The target is a DUF1905 domain-containing protein from the Patescibacteria group.

Target sequence: MFIRSRSKIWLYSGDKAAWHFLTLSNVAAEKLKAAFKQPRRGWGSIPVIVQIGKSQWKTSVFPESKLGIFILPIKAKVRKVENIKHGRTVSFTIEVDRWK

Starting antibody Fv, numbered sequentially along each chain: VH: EVQLVESGGGLVQPGGSLRLSCAASGYTFSLVLMNWVRQAPGKGLEWVGDILTEFGVINYNQNFKDRFTISRDKSKNTAYLQMNSLRAEDTAVYYCARAELDDDDDLSLAYWGQGTLVTVSS VL: DIQMTQSPSSLSASVGDRVTITCRASESIFNLDDNDVNWFQQKPGKAPKLLIYSASSLQSGVPSRFSGSGSGTDFTLTISSLQPEDFATYYCHQHDHSSSAFGQGTKVEIK

A model of the two together, with the target as the first chain:
Amino acid sequence: MFIRSRSKIWLYSGDKAAWHFLTLSNVAAEKLKAAFKQPRRGWGSIPVIVQIGKSQWKTSVFPESKLGIFILPIKAKVRKVENIKHGRTVSFTIEVDRWK
Amino acid sequence: EVQLVESGGGLVQPGGSLRLSCAASGYTFSLVLMNWVRQAPGKGLEWVGDILTEFGVINYNQNFKDRFTISRDKSKNTAYLQMNSLRAEDTAVYYCARAELDDDDDLSLAYWGQGTLVTVSS
Amino acid sequence: DIQMTQSPSSLSASVGDRVTITCRASESIFNLDDNDVNWFQQKPGKAPKLLIYSASSLQSGVPSRFSGSGSGTDFTLTISSLQPEDFATYYCHQHDHSSSAFGQGTKVEIK
Repeated sequence: MFIRSRSKIWLYSGDKAAWHFLTLSNVAAEKLKAAFKQPRRGWGSIPVIVQIGKSQWKTSVFPESKLGIFILPIKAKVRKVENIKHGRTVSFTIEVDRWK
Repeated sequence: EVQLVESGGGLVQPGGSLRLSCAASGYTFSLVLMNWVRQAPGKGLEWVGDILTEFGVINYNQNFKDRFTISRDKSKNTAYLQMNSLRAEDTAVYYCARAELDDDDDLSLAYWGQGTLVTVSS
Repeated sequence: DIQMTQSPSSLSASVGDRVTITCRASESIFNLDDNDVNWFQQKPGKAPKLLIYSASSLQSGVPSRFSGSGSGTDFTLTISSLQPEDFATYYCHQHDHSSSAFGQGTKVEIK
């Protein structure tokens, strides 16, 4: 099952480089939670397969509990191939890679 | 320079509890994955769990059956391992190890503390 | 979760020997040309030391006689010419952003 979402790309500054993140829409987050039954110890990171354009790769969705949102990083290799930059809005799909 | 110092180890009776700390210095504002790894005497390395320090996202080795809890305090640059219902087989040196979360490079464990010994014995 | 099976569990070798240690993952860990497999060296009473990351990348300050190779499920650490300081225990390790596992270790001893 594929969950679709859209997000404006945003930055988080790290020691080495800025990280590029996407935020799941509320609808996508609810679909993810329904497909991936909540573990006894909370969500942890959720392993997913992400697709943007022609690129598909494995990563994790991280719950950001203060804001009640789910975020995922975009690999630099994907950003280069898909010509993705900060401030752009991208459409993406996710599928849970593996149950924890 | 990144430095990791574990503390809180010692002798504890079976069924007891102990809280380990991993204090980090030289590293305050980056995304890191702080790991707890243990090694029983004469045995191999066993991953206990990790925490993504910026967001507090925690993953556990399922073999510990919820007896261990990982947490952190960003203001103190410190990660914690709370161990409850301790058993003799939990006797080990406990290390913390740090990886930067960087999808462009690796999630290597390049930085390790010196370890703190936990002995569970009557 | 992904399991790492390391072999051999121990070996005896002489200074100057070529040493090969293997590690097999229970499922493929390949991700966009990356393999998130690390190799560590550990001496008694010391914390592990990172040698190889991303399957084949040499960590800074590690001698070039150490090399890593492999992709997917099968990974190898090679020491091209064993030195006296290389007698230690070696571990493979993988991570996938949600879990991590070590191989059981390979003790390299003096023959």

All structures and binding changes here are computed predictions, with nothing measured in the lab.

In the starting design, VH Leu31 rests against target Tyr12, Trp19 and Phe21, while VH Ile58 and Asp102 only graze the target. True or false: combining VH p.Leu31Ile, p.Ile58Leu and p.Asp102Ser strengthens binding?

Prediction: False; binding gets weaker. Ile31 meets the same aromatic rings and the other two remain peripheral, so the contacts do not explain the decline.

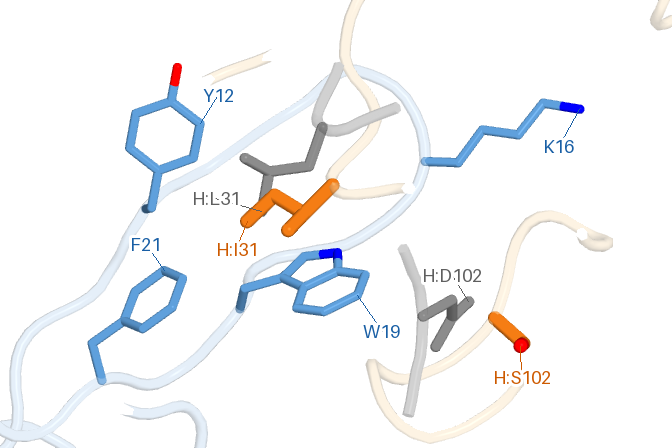
VH p.Leu31Ile and p.Asp102Ser near target Tyr12, Trp19 and Phe21, with old side chains gray, new ones orange and target residues blue. Throughout, dashed lines are the polar contacts of just the one model drawn; the description keeps to bonds found in a majority of the models.

VH Phe55, in CDR-H2, lies against target Glu64 and Ile71. What does VH p.Phe55Tyr do to binding?

Prediction: It impairs binding. Tyrosine keeps both neighbours, but VH Asp104 loses its hydrogen bond to the backbone of target Ala76. The added hydroxyl may be hard to accommodate in this partly nonpolar spot.

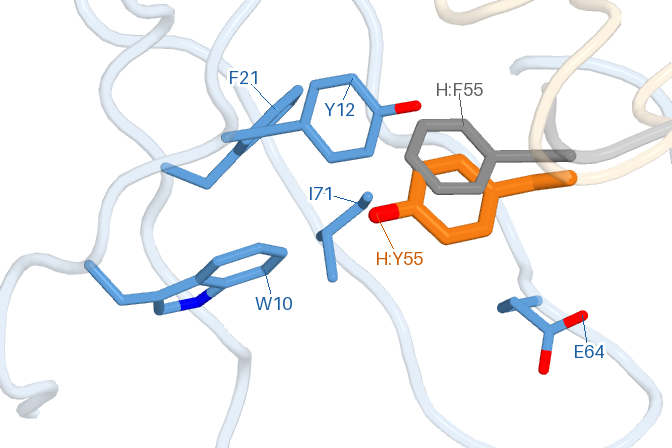
VH p.Phe55Tyr beside target Glu64 and Ile71.

VH Ser30 brushes target Gly14 and Asp15, and VL Glu27 forms a salt bridge with target Arg98. Would a mutant with VH p.Ser30Lys and VL p.Glu27Gln keep, gain or lose binding?

Prediction: It is likely to keep it. Lys30 hardly reaches the target and neutral Gln27 gives up the salt bridge, which suggests that this charge pair is dispensable.

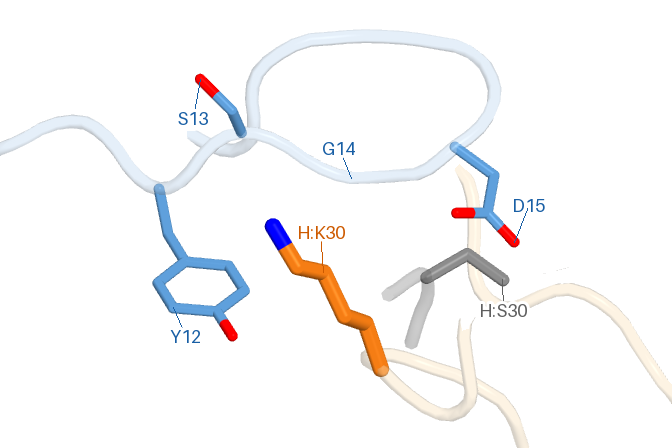
VH p.Ser30Lys near target Tyr12, Ser13, Gly14 and Asp15.

VH Asn59 hydrogen-bonds to target Ser45, VH Leu101 leans on target Trp19, and VH Asp104 bonds to the target's Ala76 backbone. Should we expect VH p.Asn59Tyr, p.Leu101Tyr and p.Asp104Leu to boost binding?

Prediction: No, expect a steep decline. No reliable complex emerges. Losing polar anchors while adding bulk is a plausible cause, though no single replacement can be blamed.

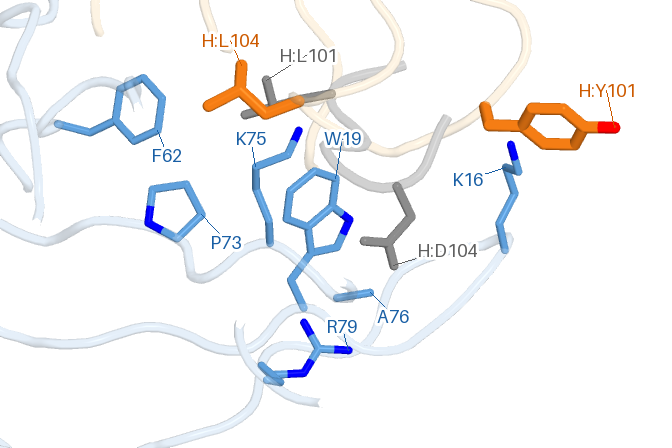
VH p.Asp104Leu and p.Leu101Tyr, overlaid on the earlier pose near target Trp19, Lys75 and Ala76.

VL Leu32 touches target Trp57 and bonds through its backbone to target Lys77. Is binding reinforced by VL p.Leu32Ile together with VH p.Asn59Gln and p.Asp104Met, at the residues bonded to target Ser45 and Ala76?

Prediction: No, it is likely undermined. Met104 finds target Trp19, Phe62 and Pro73, and Ile32 meets target Trp57 and Lys75, but all three positions lose their hydrogen bonds. The new nonpolar contacts apparently fail to compensate.

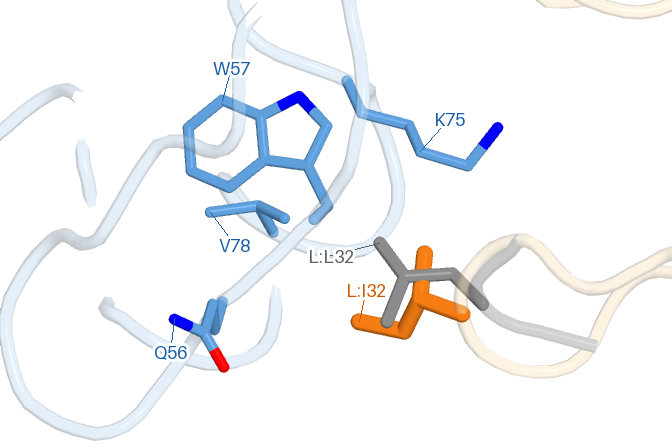
VL p.Leu32Ile beside target Trp57, Lys75 and Val78.

VL Asp33 and Asp34 pair with target Lys77 and Lys75, respectively. Does binding drop when VL p.Asp33Glu and p.Asp34Glu join VH p.Phe55Tyr, at the ring beside target Glu64 and Ile71?

Prediction: Yes, it drops sharply, leaving no dependable pose. The tyrosine alone costs less, so the longer acids probably add to the damage, perhaps by placing their charges poorly.

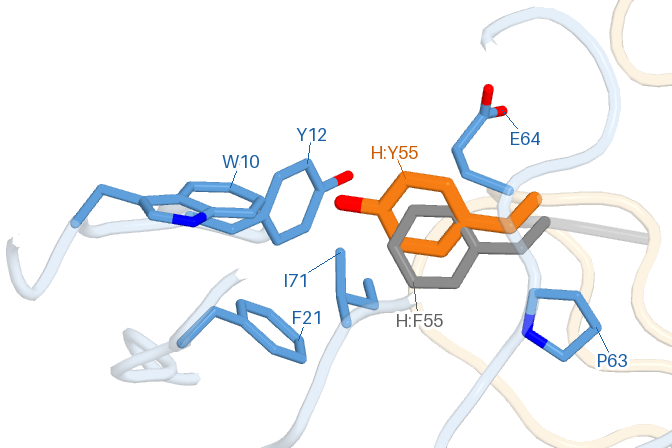
VH p.Phe55Tyr among target Phe21, Glu64 and Ile71.

VL Asn31 hydrogen-bonds to the backbone of target Lys58, much as VH Asn59 does to target Ser45. True or false: VH p.Asn59Trp with VL p.Asn31Val strengthens binding?

Prediction: False; binding gets much weaker, and the complex cannot be modelled with confidence. Neither new side chain can reproduce asparagine's small polar amide, which may be why.

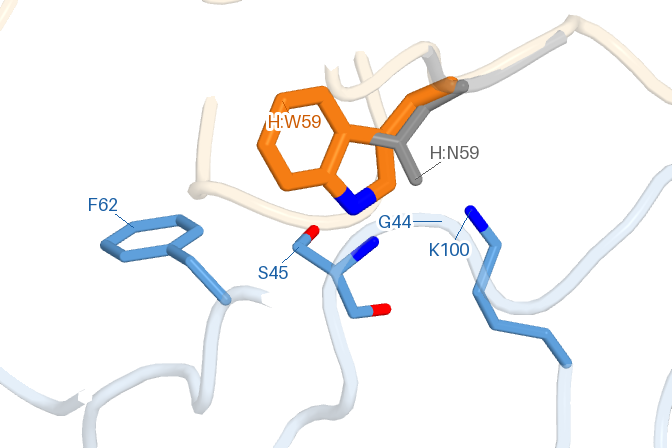
VH p.Asn59Trp, overlaid on the earlier pose near target Gly44, Ser45 and Phe62.

VH Val32, in CDR-H1, has no stable contact with the target. What does VH p.Val32Tyr do to binding?

Prediction: It enhances binding, and this mutant becomes the best design so far. Tyr32 makes no stable contact either, so the effect seems indirect, perhaps through loop positioning. VH Asp103 gains a backbone hydrogen bond with target Ala76 and VL His97 meets target Phe62, although VH Glu100 loses its salt bridge to target Lys16.

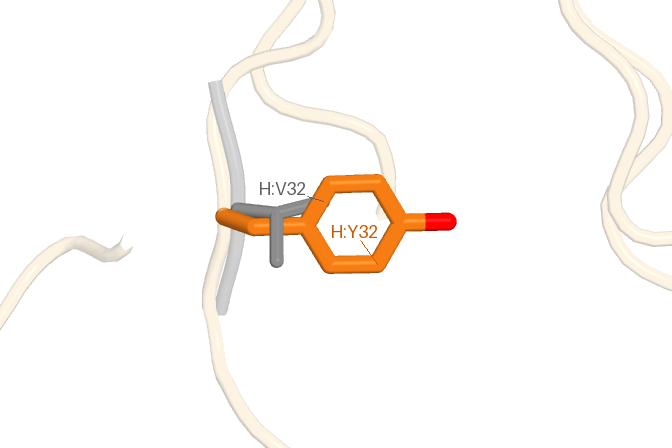
VH p.Val32Tyr, with no target residue close enough to draw.

VH Asp102, in CDR-H3, only skims target Trp19. Would adding VH p.Asp102Pro to the best design so far keep, gain or lose binding?

Prediction: It is likely to lose binding. Proline settles against target Ala17 and Trp19, but VH Leu31 and Leu101 both leave Trp19, and Leu31 also leaves target Phe21. The rigid ring may reshape the loop at the expense of better packing.

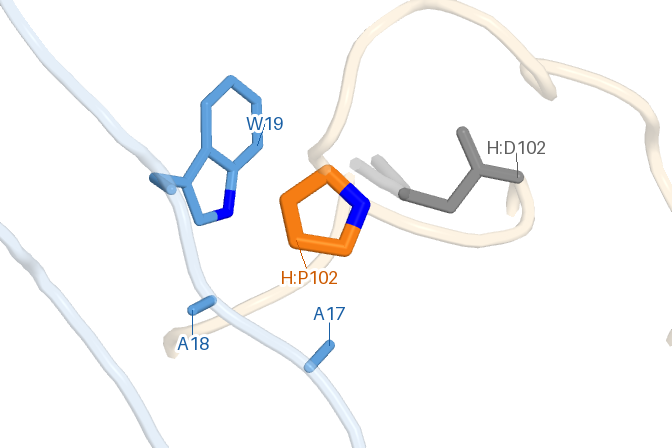
VH p.Asp102Pro beside target Ala17, Ala18 and Trp19.

VH Phe29 contacts target Tyr12, Ser13 and Asp15, while VH Asp103 bonds to target Ala76 and pairs with target Arg79. Should we expect VH p.Phe29Leu and p.Asp103Asn to boost binding?

Prediction: Yes, a boost is likely, and both are carried forward. Leu29 has no lasting target contact, while Asn103 shifts to target Ala17 and Trp19 and hydrogen-bonds to the Ala18 backbone. VH Leu31 and Leu52 also gain interactions with target Trp19. That rearrangement may help, but the credit cannot be divided.

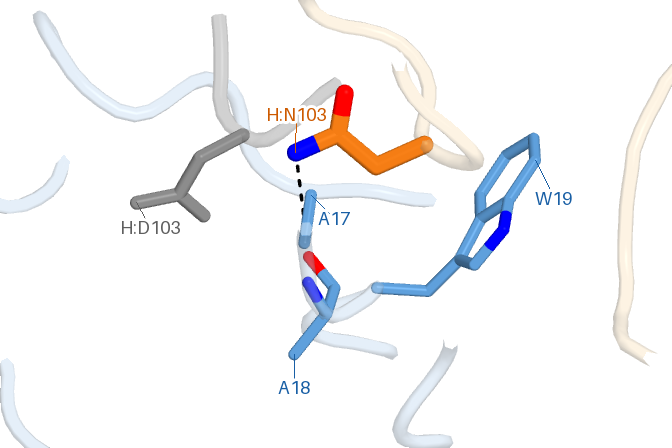
VH p.Asp103Asn near target Ala17, Ala18 and Trp19, with the old binder overlaid on the new pose.

VH Leu33 has no steady target partner, VH Asn103 sits by target Ala17 to Trp19, and VL Leu32 touches target Trp57 and Val78. Is binding reinforced by VH p.Leu33Phe, VH p.Asn103Asp and VL p.Leu32Phe?

Prediction: Yes, it is likely reinforced, making this the best design so far. VH Phe33 reaches target Phe62, VL Phe32 adds target Lys75 and Lys77, and the restored Asp103 regains its backbone bond with target Ala76. Fuller aromatic packing could contribute, though the three effects are entangled.

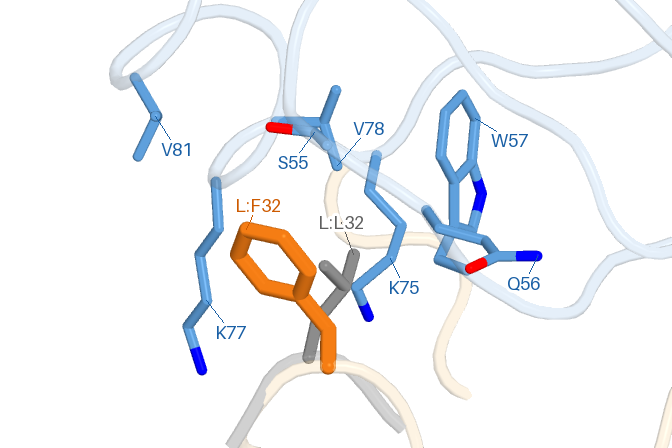
VL p.Leu32Phe among target Trp57, Lys75, Lys77 and Val78.

VL Asn31 still bonds to the backbone of target Lys58. Does binding drop with VL p.Asn31Asp?

Prediction: Yes, it drops. Asp31 only grazes target Gln56 and Trp57, and VL Asp33 and Asp34 lose their salt bridges to target Lys77. Asparagine can donate a hydrogen bond to a backbone carbonyl and aspartate cannot, which probably matters more here than the nearby positive charge.

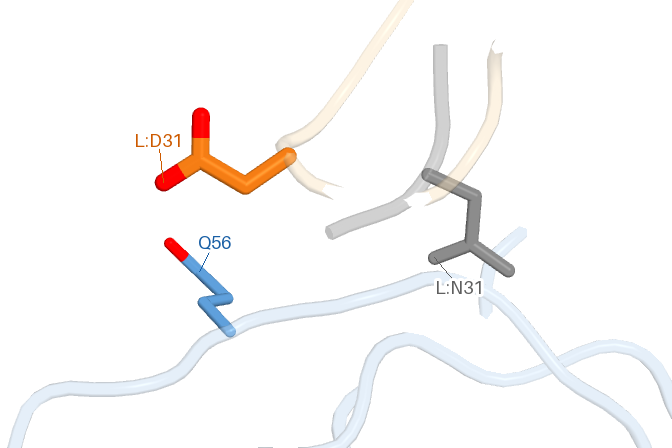
VL p.Asn31Asp near target Gln56, with the old binder overlaid on the new pose.

VL Phe32 lies against target Trp57, Lys75, Lys77 and Val78. True or false: VL p.Phe32Leu strengthens binding?

Prediction: False; binding is essentially unchanged, and phenylalanine stays. Leucine retains target Trp57 and Lys75, which seems sufficient. The earlier gain therefore probably owes more to the accompanying VH replacements.

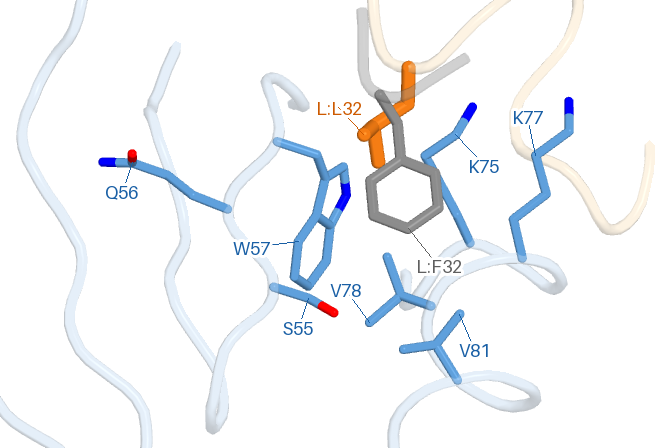
VL p.Phe32Leu among target Trp57, Lys75, Lys77 and Val78.

VH Phe55 now touches target Tyr12, Phe21, Glu64 and Ile71, VH Asn59 holds target Ser45, and VL Ser98 brushes target Ser45 and Pro47. What do VH p.Phe55Trp, VH p.Asn59Gly and VL p.Ser98Thr do to binding?

Prediction: They impair it severely. Trp55 keeps the same neighbours and Thr98 rests on target Pro47, but Gly59 abandons Ser45. Every mutant that replaces Asn59 fares worse, making that loss a suspect, although it is never tested alone.

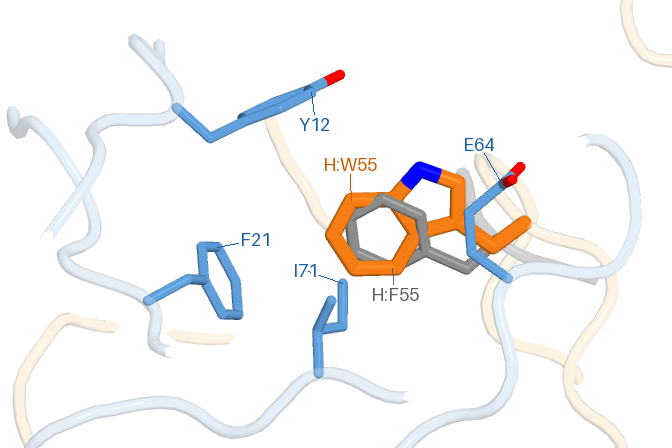
VH p.Phe55Trp among target Tyr12, Phe21, Glu64 and Ile71.

VH Leu31 covers target Tyr12, Trp19 and Phe21, VL Asn31 bonds to target Lys58, and VL Phe32 adjoins target Trp57. Would VH p.Leu31Pro with VL p.Asn31Glu and p.Phe32Leu keep, gain or lose binding?

Prediction: The mutant is likely to lose binding. Pro31 retains only target Tyr12, Glu31 trades Lys58 for a backbone bond to target Lys77, and Leu32 leaves Trp57. Since VL p.Phe32Leu is neutral alone, the lost aromatic packing in VH and the missing VL amide are likelier causes.

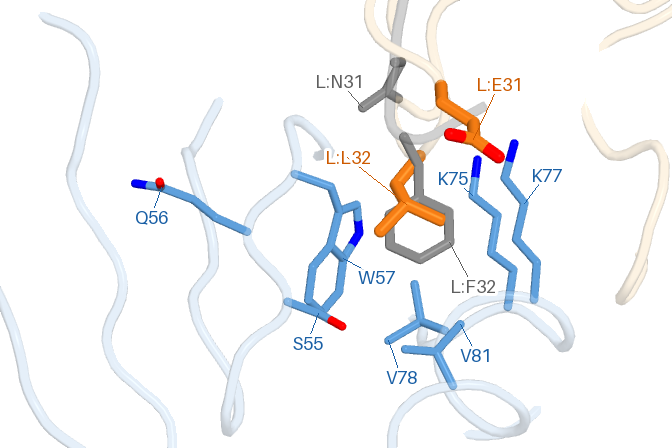
VL p.Phe32Leu and p.Asn31Glu near target Trp57, Lys75 and Lys77.

VH Leu101 hydrogen-bonds to target Trp19 through its backbone. Should we expect VH p.Leu101Ile to boost binding?

Prediction: No, expect no real change, and leucine stays. Isoleucine preserves the bond, as one might expect for an interaction made by the main chain.

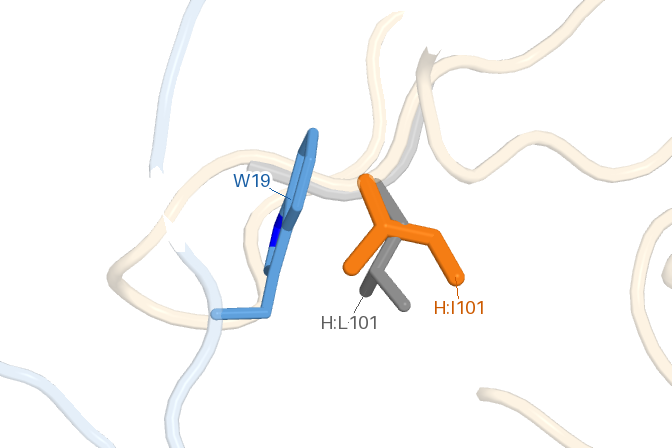
VH p.Leu101Ile beside target Trp19.

The best design overall carries VH p.Phe29Leu, p.Val32Tyr and p.Leu33Phe with VL p.Leu32Phe. It is predicted to bind far better than the starting design, with a confidently modelled interface.

Final sequence: VH: EVQLVESGGGLVQPGGSLRLSCAASGYTLSLYFMNWVRQAPGKGLEWVGDILTEFGVINYNQNFKDRFTISRDKSKNTAYLQMNSLRAEDTAVYYCARAELDDDDDLSLAYWGQGTLVTVSS VL: DIQMTQSPSSLSASVGDRVTITCRASESIFNFDDNDVNWFQQKPGKAPKLLIYSASSLQSGVPSRFSGSGSGTDFTLTISSLQPEDFATYYCHQHDHSSSAFGQGTKVEIK

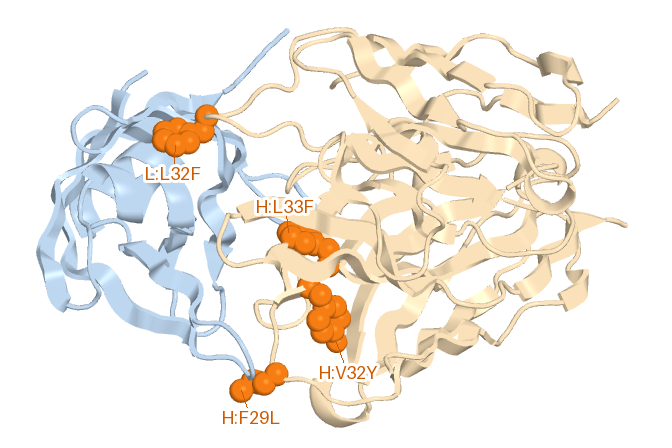
The final complex, with the target pale blue, the binder pale orange and side chains that differ from the start as orange spheres.

For this target, the predictions favor nonpolar side chains on its aromatic surface: VH Leu31 and Phe55 around target Tyr12 and Phe21, and VH Phe33, Leu52 and Val57 against target Phe62. Either leucine or phenylalanine serves at VL 32, beside target Trp57. Tyrosine is favored at VH 32, even without a direct contact.

The predictions also favor keeping short polar anchors. VH Asn59 bonds to target Ser45, and VL Asn31 to the target's Lys58 backbone. Aspartates at VH 104, VL 33 and VL 34 engage target Lys75 and Lys77, while VH framework residue Asp66 pairs with target Arg40 and Arg41.

The replacements to avoid, on single-change evidence, are tyrosine at VH 55, proline at VH 102 and aspartate at VL 31. Combined mutants also argue, less directly, against replacing VH Asn59, making VH Asp104 nonpolar or lengthening the CDR-L1 aspartates.